The target is a DUF1858 domain-containing protein.

Target sequence: MAEKIADLNKTLYDLTAEYPELIDALFELGFMGVKNPVMRETHGKQMTVKTGCGHLGLDLKQVAAALRAKGFTVKE

Starting antibody Fv, with heavy (HC) and light (LC) chains each numbered sequentially: VH: QVQLVQSGAEVKKPGASVKVSCKASGYTFTDYTMNWVRQAPGQGLEWMGEIFLESGVAYYDEKFQGRVTMTRDTSISTAYMELSRLRSDDTAVYYCARGLGFGTGKFDYWGQGTTVTVSS VL: DIQMTQSPSFLSASVGDRVTITCRASQSIYNMLAWYQQKPEKAPKRLIYKASTLDSGVPSRFSGSGSGTEFTLTISSLQPEDFATYYCQQLFNLPYTFGQGTKLEIK

Predicted complex (target, then binder):
Amino acid sequence: MAEKIADLNKTLYDLTAEYPELIDALFELGFMGVKNPVMRETHGKQMTVKTGCGHLGLDLKQVAAALRAKGFTVKE
Amino acid sequence: QVQLVQSGAEVKKPGASVKVSCKASGYTFTDYTMNWVRQAPGQGLEWMGEIFLESGVAYYDEKFQGRVTMTRDTSISTAYMELSRLRSDDTAVYYCARGLGFGTGKFDYWGQGTTVTVSS
Amino acid sequence: DIQMTQSPSFLSASVGDRVTITCRASQSIYNMLAWYQQKPEKAPKRLIYKASTLDSGVPSRFSGSGSGTEFTLTISSLQPEDFATYYCQQLFNLPYTFGQGTKLEIK
């Protein structure tokens, strides 16, 4: 099986472009703007999952755990 | 505590420029965006643009494209909005407001406002 | 641009009344909506974000509801200090447009 790597140091734009299935997962976790392609092209190029967790008050460990549950290897 | 303190009132003639400052304290400046919103006398609120304070990248409402420049100086935790080629209908109170990235917590703190009057 | 239409533009009510202000978006904004209160000569104050989450220090008589394209701000028992203009704002897409405002007058 091809390994799916969620690198939390990539921008939200790059990560969701590589793995479009992460759009819905990140939306459910609280990254609400990720559903909007314009926001991915703007804010998504300025943020990573790591920095977004700090901004949104999200627990990075919980976010990483949710991505692992979706079959990703998480690179922190 | 979070605080946004803006520069004082300005009176300008048409064709001039104005630069309003917004000094932030009580939080990590570069973790947020800064938004600029204006309000003409007796009118509603109008969003002008947003700057990402870490990168300096800004996004503007189309109505202001070409006349507005948003910058920051991270060493003094200060954001700036400059509006050029002023017209009488640019008379307004200009606010800075702190923002966040995707989907939550935006515009939770506002500056006190800066009155800019443009008259011939 | 996403258009935000508030209604009513003007509202007069008595102390103790239940007041509802509506806001409609021209396309879905999910729950990415905030409500603001603005008193004369003051900066806006955020009351509600994410459509229904009450800001810290805001009295519990304020509540928000809705998702998608239709949203409401409710004041369950109007108080004299609630005289103000109220704005909604969508935060889904640039530009972050505001509604036109609702001026609330206490009888």

Every structure and binding outcome here comes from prediction, and none has been measured.

The first step makes two edits in CDR-H3, HC L100S and HC F102Q. The leucine rests on target H55, while the phenylalanine sits among target L12, G33, V34, H43, G44 and M47. In silico the pair ties with the starting design, which remains the parent. The serine has no steady partner, and the glutamine reaches only target M47 and L56. The contacts don't explain why losing so much packing costs so little.

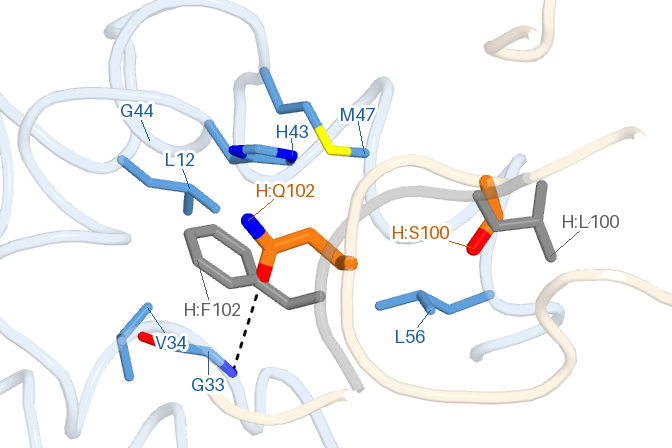
HC F102Q and HC L100S with target L12, V34, H43, M47 and L56, showing old side chains in gray, new ones in orange and the target's in blue. The close-ups each come from a single predicted structure, whose polar contacts are dashed; the description keeps to bonds found in a majority of the models.

LC N31D puts a negative charge in CDR-L1, where the asparagine only grazes target M32. Predicted binding is about the same, and the parent stays. The aspartate is just as marginal, probably too peripheral for its charge to matter.

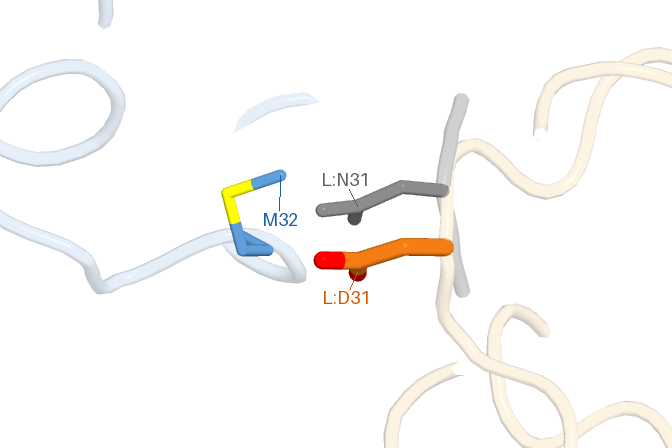
LC N31D beside target M32.

In CDR-H1, HC D31L replaces an aspartate that hydrogen-bonds to target H55 through its backbone. The variant is level with the parent in silico and is not kept. Leucine makes the same bond, as one might expect when the main chain does the work.

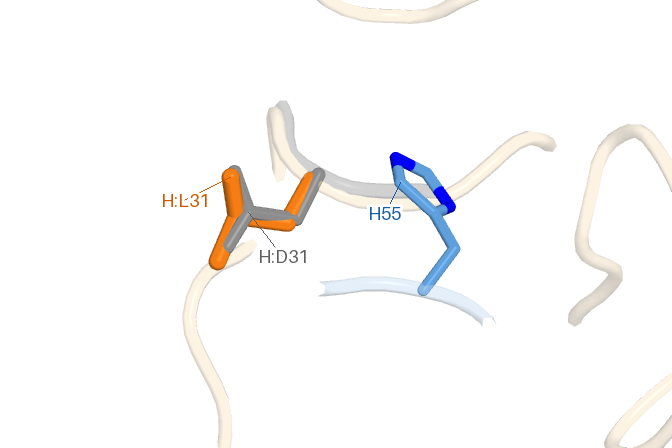
HC D31L with target H55.

Next come HC S55E in CDR-H2 and HC T104I in CDR-H3. The serine hydrogen-bonds to target Q46, and the threonine lies against target L56. This is neither a better nor a poorer predicted binder, so the parent stands. Glutamate touches target Q46 without the hydrogen bond, and isoleucine keeps the contact with target L56. Both sites may be tolerant, or a loss at one may offset a gain at the other.

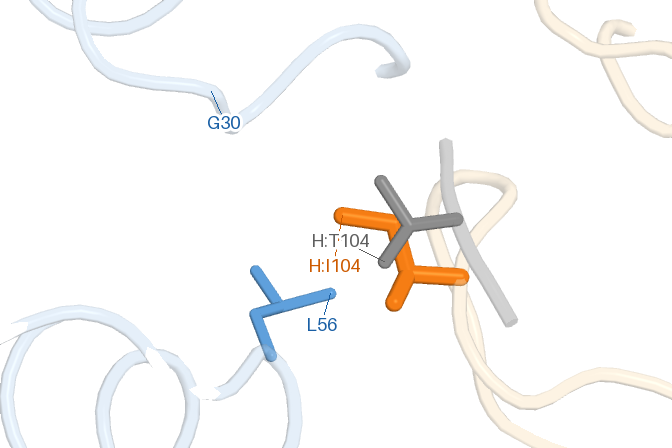
HC T104I near target G30 and L56.

HC L100Y and HC F102Y place tyrosines where leucine meets target H55 and phenylalanine fills the pocket around target L12, V34 and M47. The prediction hardly moves, and neither edit is retained. HC Y100 still leans on target H55. HC Y102 keeps the pocket contacts, adds target M39 and hydrogen-bonds to the backbone of target M39 and R40. Those bonds may only repay the cost of stripping water from the hydroxyl.

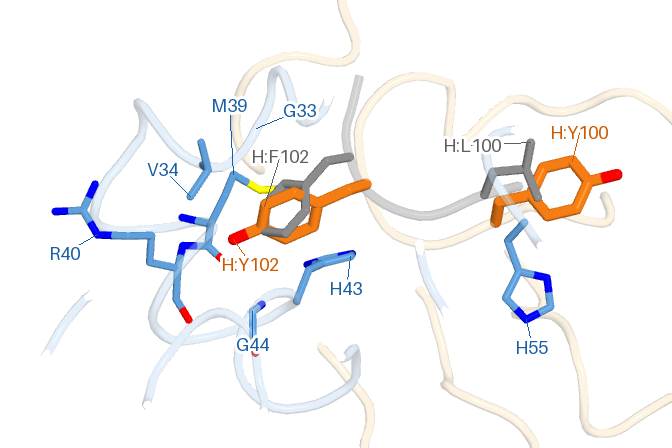
HC F102Y and HC L100Y with target V34, M39, R40, H43 and H55.

The next step pairs HC F52T in CDR-H2 with LC N93W in CDR-L3. The phenylalanine covers target H43 and Q46, and the asparagine hydrogen-bonds to target N36. Together the edits underperform the parent in silico and are dropped. Tryptophan lies on target N36 and P37 without that bond, while threonine touches target T42, H43 and Q46. Some contacts form elsewhere, but HC S55 and HC V57 lose target Q46, and HC D31 loses target H55. The heavy chain seems to settle differently, and either edit could be responsible.

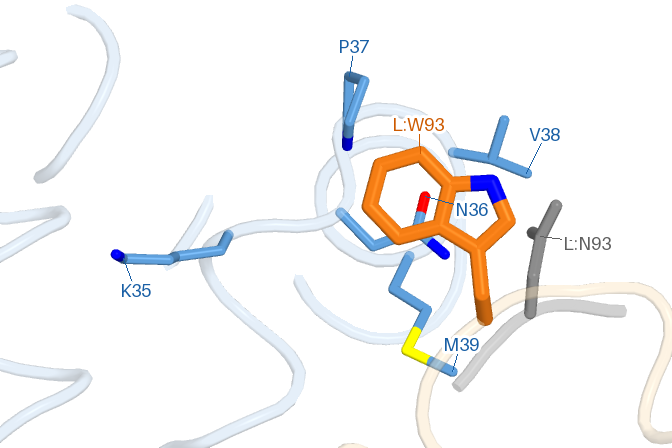
LC N93W along target K35, N36, P37, V38 and M39.

LC N31L and LC L94H change the asparagine at the fringe of target M32 and a CDR-L3 leucine that sits against target T42 and H43. The result is a poorer predicted binder, so the parent is unchanged. LC L31 now packs against target M32, and LC H94 hydrogen-bonds to target H43 but leaves target T42. I suspect that a polar ring is a poor substitute for the leucine's packing, though the edits aren't separated.

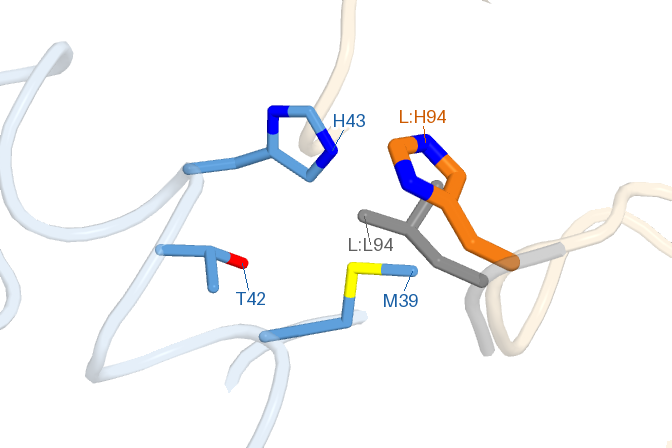
LC L94H with target M39, T42 and H43.

HC F52N removes the ring over target H43 and Q46, and HC K106F replaces a CDR-H3 lysine that just brushes target H43. In silico this design underperforms, and it is set aside. Neither new side chain holds a steady contact, and HC S55 and HC V57 again let go of target Q46. The ring of HC F52 may help seat CDR-H2, although the lysine edit could also contribute.

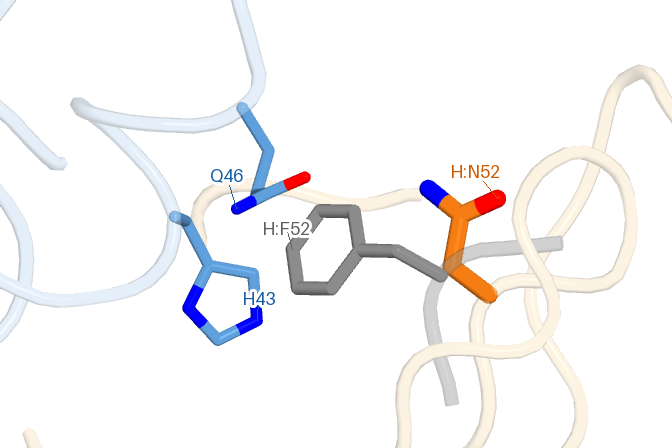
HC F52N with target H43 and Q46.

HC F52N now comes with HC T104F, altering the phenylalanine on target H43 and Q46 and the threonine on target L56. The parent remains the better predicted binder. This time the asparagine hydrogen-bonds to target Q46, though it misses target H43, and HC F104 spans target M32 and L56. Loss of the HC F52 ring is the feature shared with two earlier setbacks, which makes it the likelier cause.

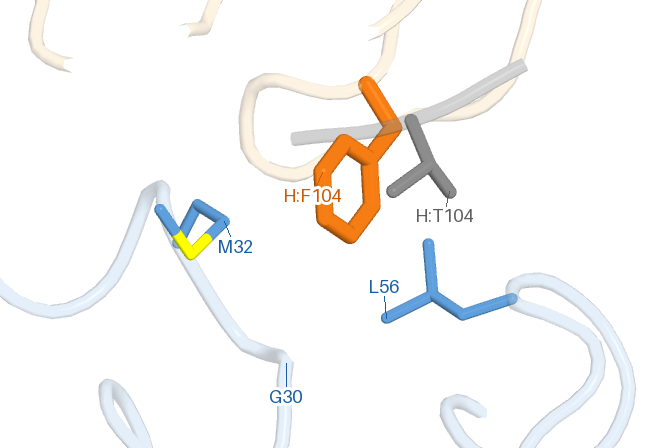
HC T104F near target G30, M32 and L56.

On its own, HC F102Y adds a hydroxyl to the ring lodged among target L12, G33, V34, H43, G44 and M47. It matches the parent in silico and is not adopted. Tyrosine keeps all those neighbors, here without the backbone hydrogen bonds seen earlier. The pocket appears to accept either ring and to gain little from the hydroxyl.

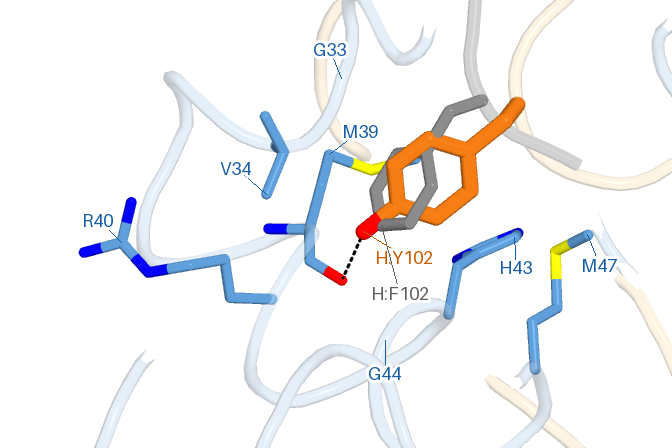
HC F102Y among target G33, V34, M39, H43, G44 and M47.

HC T104F alone enlarges the threonine beside target L56. Predicted binding is essentially unchanged, and so the parent carries on. The ring reaches target F31, M47 and L56, but the added hydrophobic contact brings no evident benefit. Since this edit is harmless alone, the loss in its pairing with HC F52N probably comes from the asparagine.

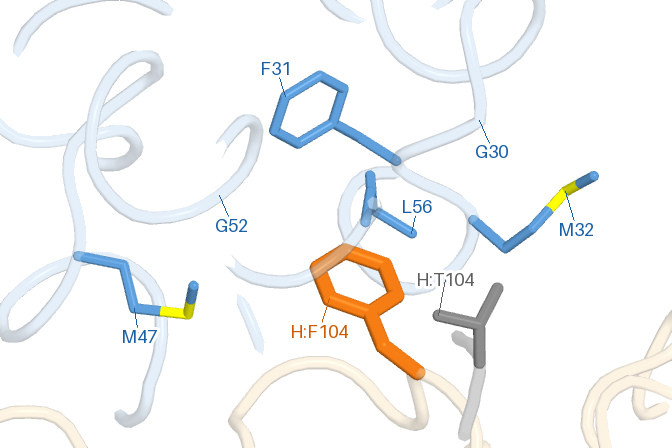
HC T104F with target F31, M32, M47 and L56.

HC E50S shortens a CDR-H2 glutamate that both hydrogen-bonds to target H43 and packs against it. The edit gives a poorer predicted binder and is discarded. Serine makes no lasting contact with the target. A carboxylate is a good partner for a histidine NH, and serine is presumably too short to stand in for it.

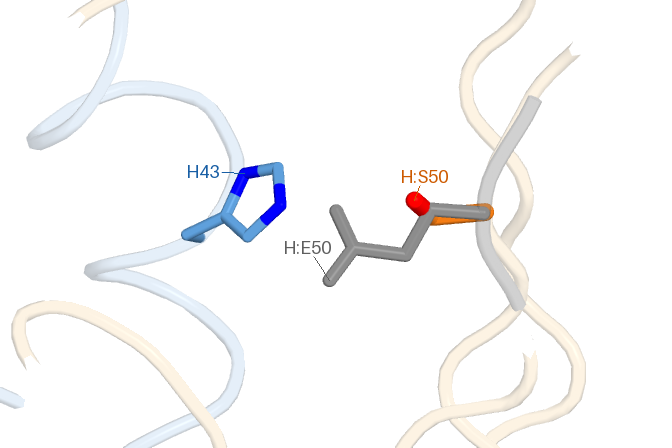
HC E50S with target H43.

In CDR-L1, LC M32F replaces a methionine nestled against target M32 and G33. It underperforms the parent in silico, so the methionine stays. Phenylalanine holds on to target M32 but loses target G33. A flexible chain can probably follow the helix surface at that glycine more closely than a rigid ring can.

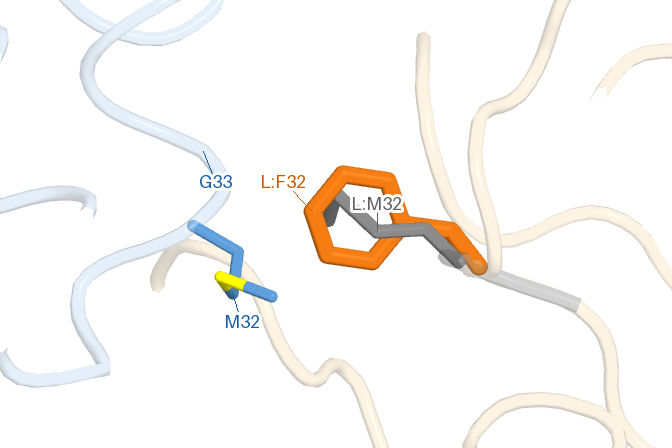
LC M32F against target M32 and G33.

HC Y59S and LC Y30E exchange two tyrosines, one in CDR-H2 on target T42 and one in CDR-L1 on target F27. This is a far poorer predicted binder, and the parent is retained. The complex can't be modelled with confidence, so there are no new contacts to read. Removing aromatic packing from both chains at once is a plausible cause, but I can't divide the effect between them.

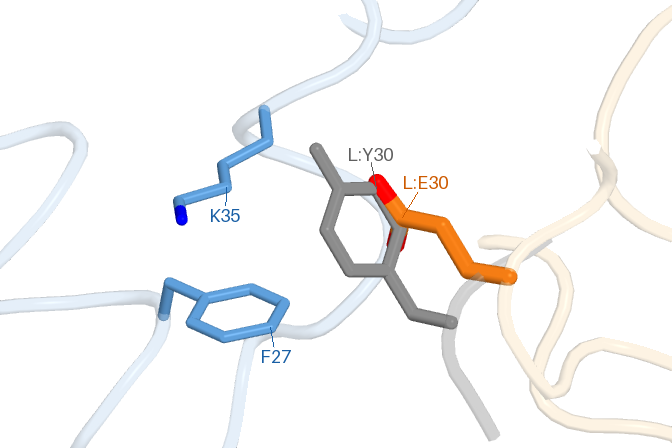
LC Y30E with target F27 and K35.

HC F52H puts a smaller, polar ring in place of the phenylalanine over target H43 and Q46. The variant underperforms in silico and goes no further. Histidine touches the same two residues, so the contacts alone don't account for the loss. Taken with the threonine and asparagine variants, it suggests a preference for a large nonpolar face here.

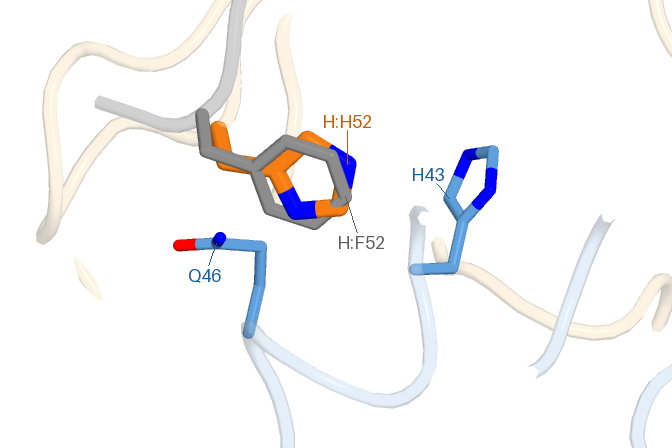
HC F52H beside target H43 and Q46.

LC Y96H changes a CDR-L3 tyrosine that lies on target M39 and hydrogen-bonds to target H43. It outperforms the parent in silico and becomes the new parent. Histidine keeps target M39 and gives up the bond. Meanwhile LC L94 picks up target M39, LC F92 picks up target K35, and HC Y59 hydrogen-bonds to target Q46. The smaller ring may let its neighbors settle closer while HC E50 still satisfies target H43. Each added contact also turns up in a neutral variant, however, so none explains the gain by itself.

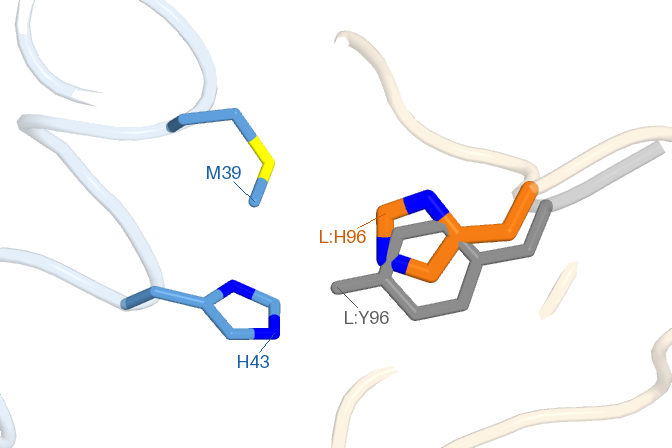
LC Y96H with target M39 and H43.

On that background come LC N31K and LC L91S. In this parent the asparagine rests on target M32, and the CDR-L3 leucine only skims target M39. The pair makes a better predicted binder, and both edits are carried forward. Lysine and serine make only glancing contact with those same residues, but LC K50 in CDR-L2 now packs against target M32. The benefit looks indirect, perhaps a shift in how the light-chain loops sit, and it can't be assigned to either edit.

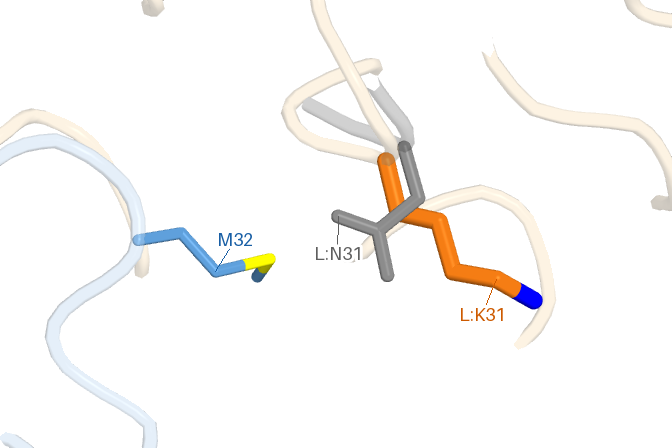
LC N31K near target M32.

HC S55N and LC Y30W alter the serine bonded to target Q46 and the tyrosine that now lies across target F27 and K35. Against the updated parent, the design underperforms in silico and is not kept. Asparagine preserves the hydrogen bond, whereas tryptophan keeps target F27 but loses target K35. That points tentatively to a poorer fit for the bulkier ring, although neither edit is tested alone.

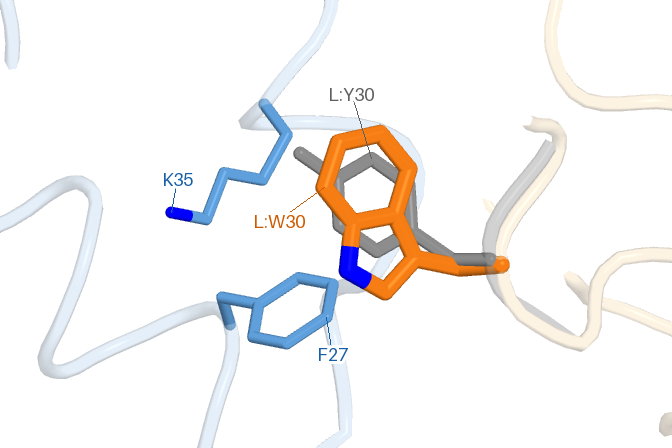
LC Y30W with target F27 and K35.

The best design overall carries LC N31K, LC L91S and LC Y96H, with the heavy chain unchanged. It is a far better predicted binder than the start, and its interface is modelled with moderate confidence.

Final sequence: VH: QVQLVQSGAEVKKPGASVKVSCKASGYTFTDYTMNWVRQAPGQGLEWMGEIFLESGVAYYDEKFQGRVTMTRDTSISTAYMELSRLRSDDTAVYYCARGLGFGTGKFDYWGQGTTVTVSS VL: DIQMTQSPSFLSASVGDRVTITCRASQSIYKMLAWYQQKPEKAPKRLIYKASTLDSGVPSRFSGSGSGTEFTLTISSLQPEDFATYYCQQSFNLPHTFGQGTKLEIK

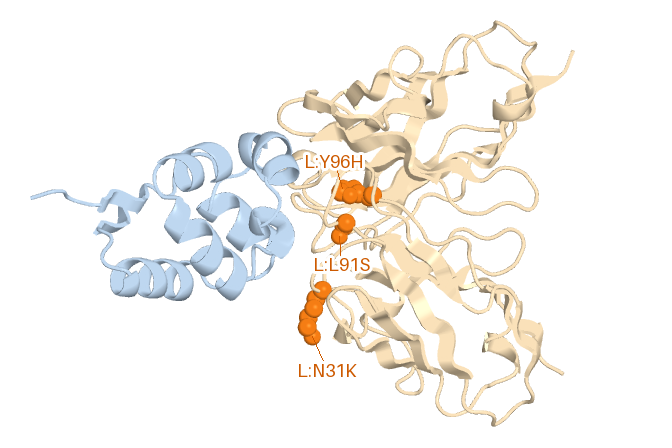
The final complex, with the target in pale blue, the binder in pale orange and the side chains changed by LC N31K, LC L91S and LC Y96H as orange spheres.

For this target, the predictions favor a binder that meets target H43 and Q46 with a hydrogen-bond acceptor of sufficient reach at HC E50 and a nonpolar aromatic ring at HC F52. They also favor flexible LC M32 against target M32 and G33. Single edits support all three. Paired edits argue, less firmly, for keeping tyrosines at HC Y59 on target T42 and LC Y30 on target F27 and K35, aliphatic LC L94 on target M39 and T42, and the hydrogen bond from LC N93 to target N36.

The predicted gains come from the light chain: histidine at LC 96 beside target M39, and serine at LC 91 together with lysine at LC 31. CDR-H3 covers much of the hydrophobic surface, chiefly through HC F102, yet the edits at HC 100, HC 102 and HC 104 suggest tolerance with little reward for extra bulk or hydrogen bonds. The changes to avoid are a shortened HC E50, a small or polar residue in place of HC F52, a rigid ring in place of LC M32, and the loss of HC Y59 and LC Y30 together.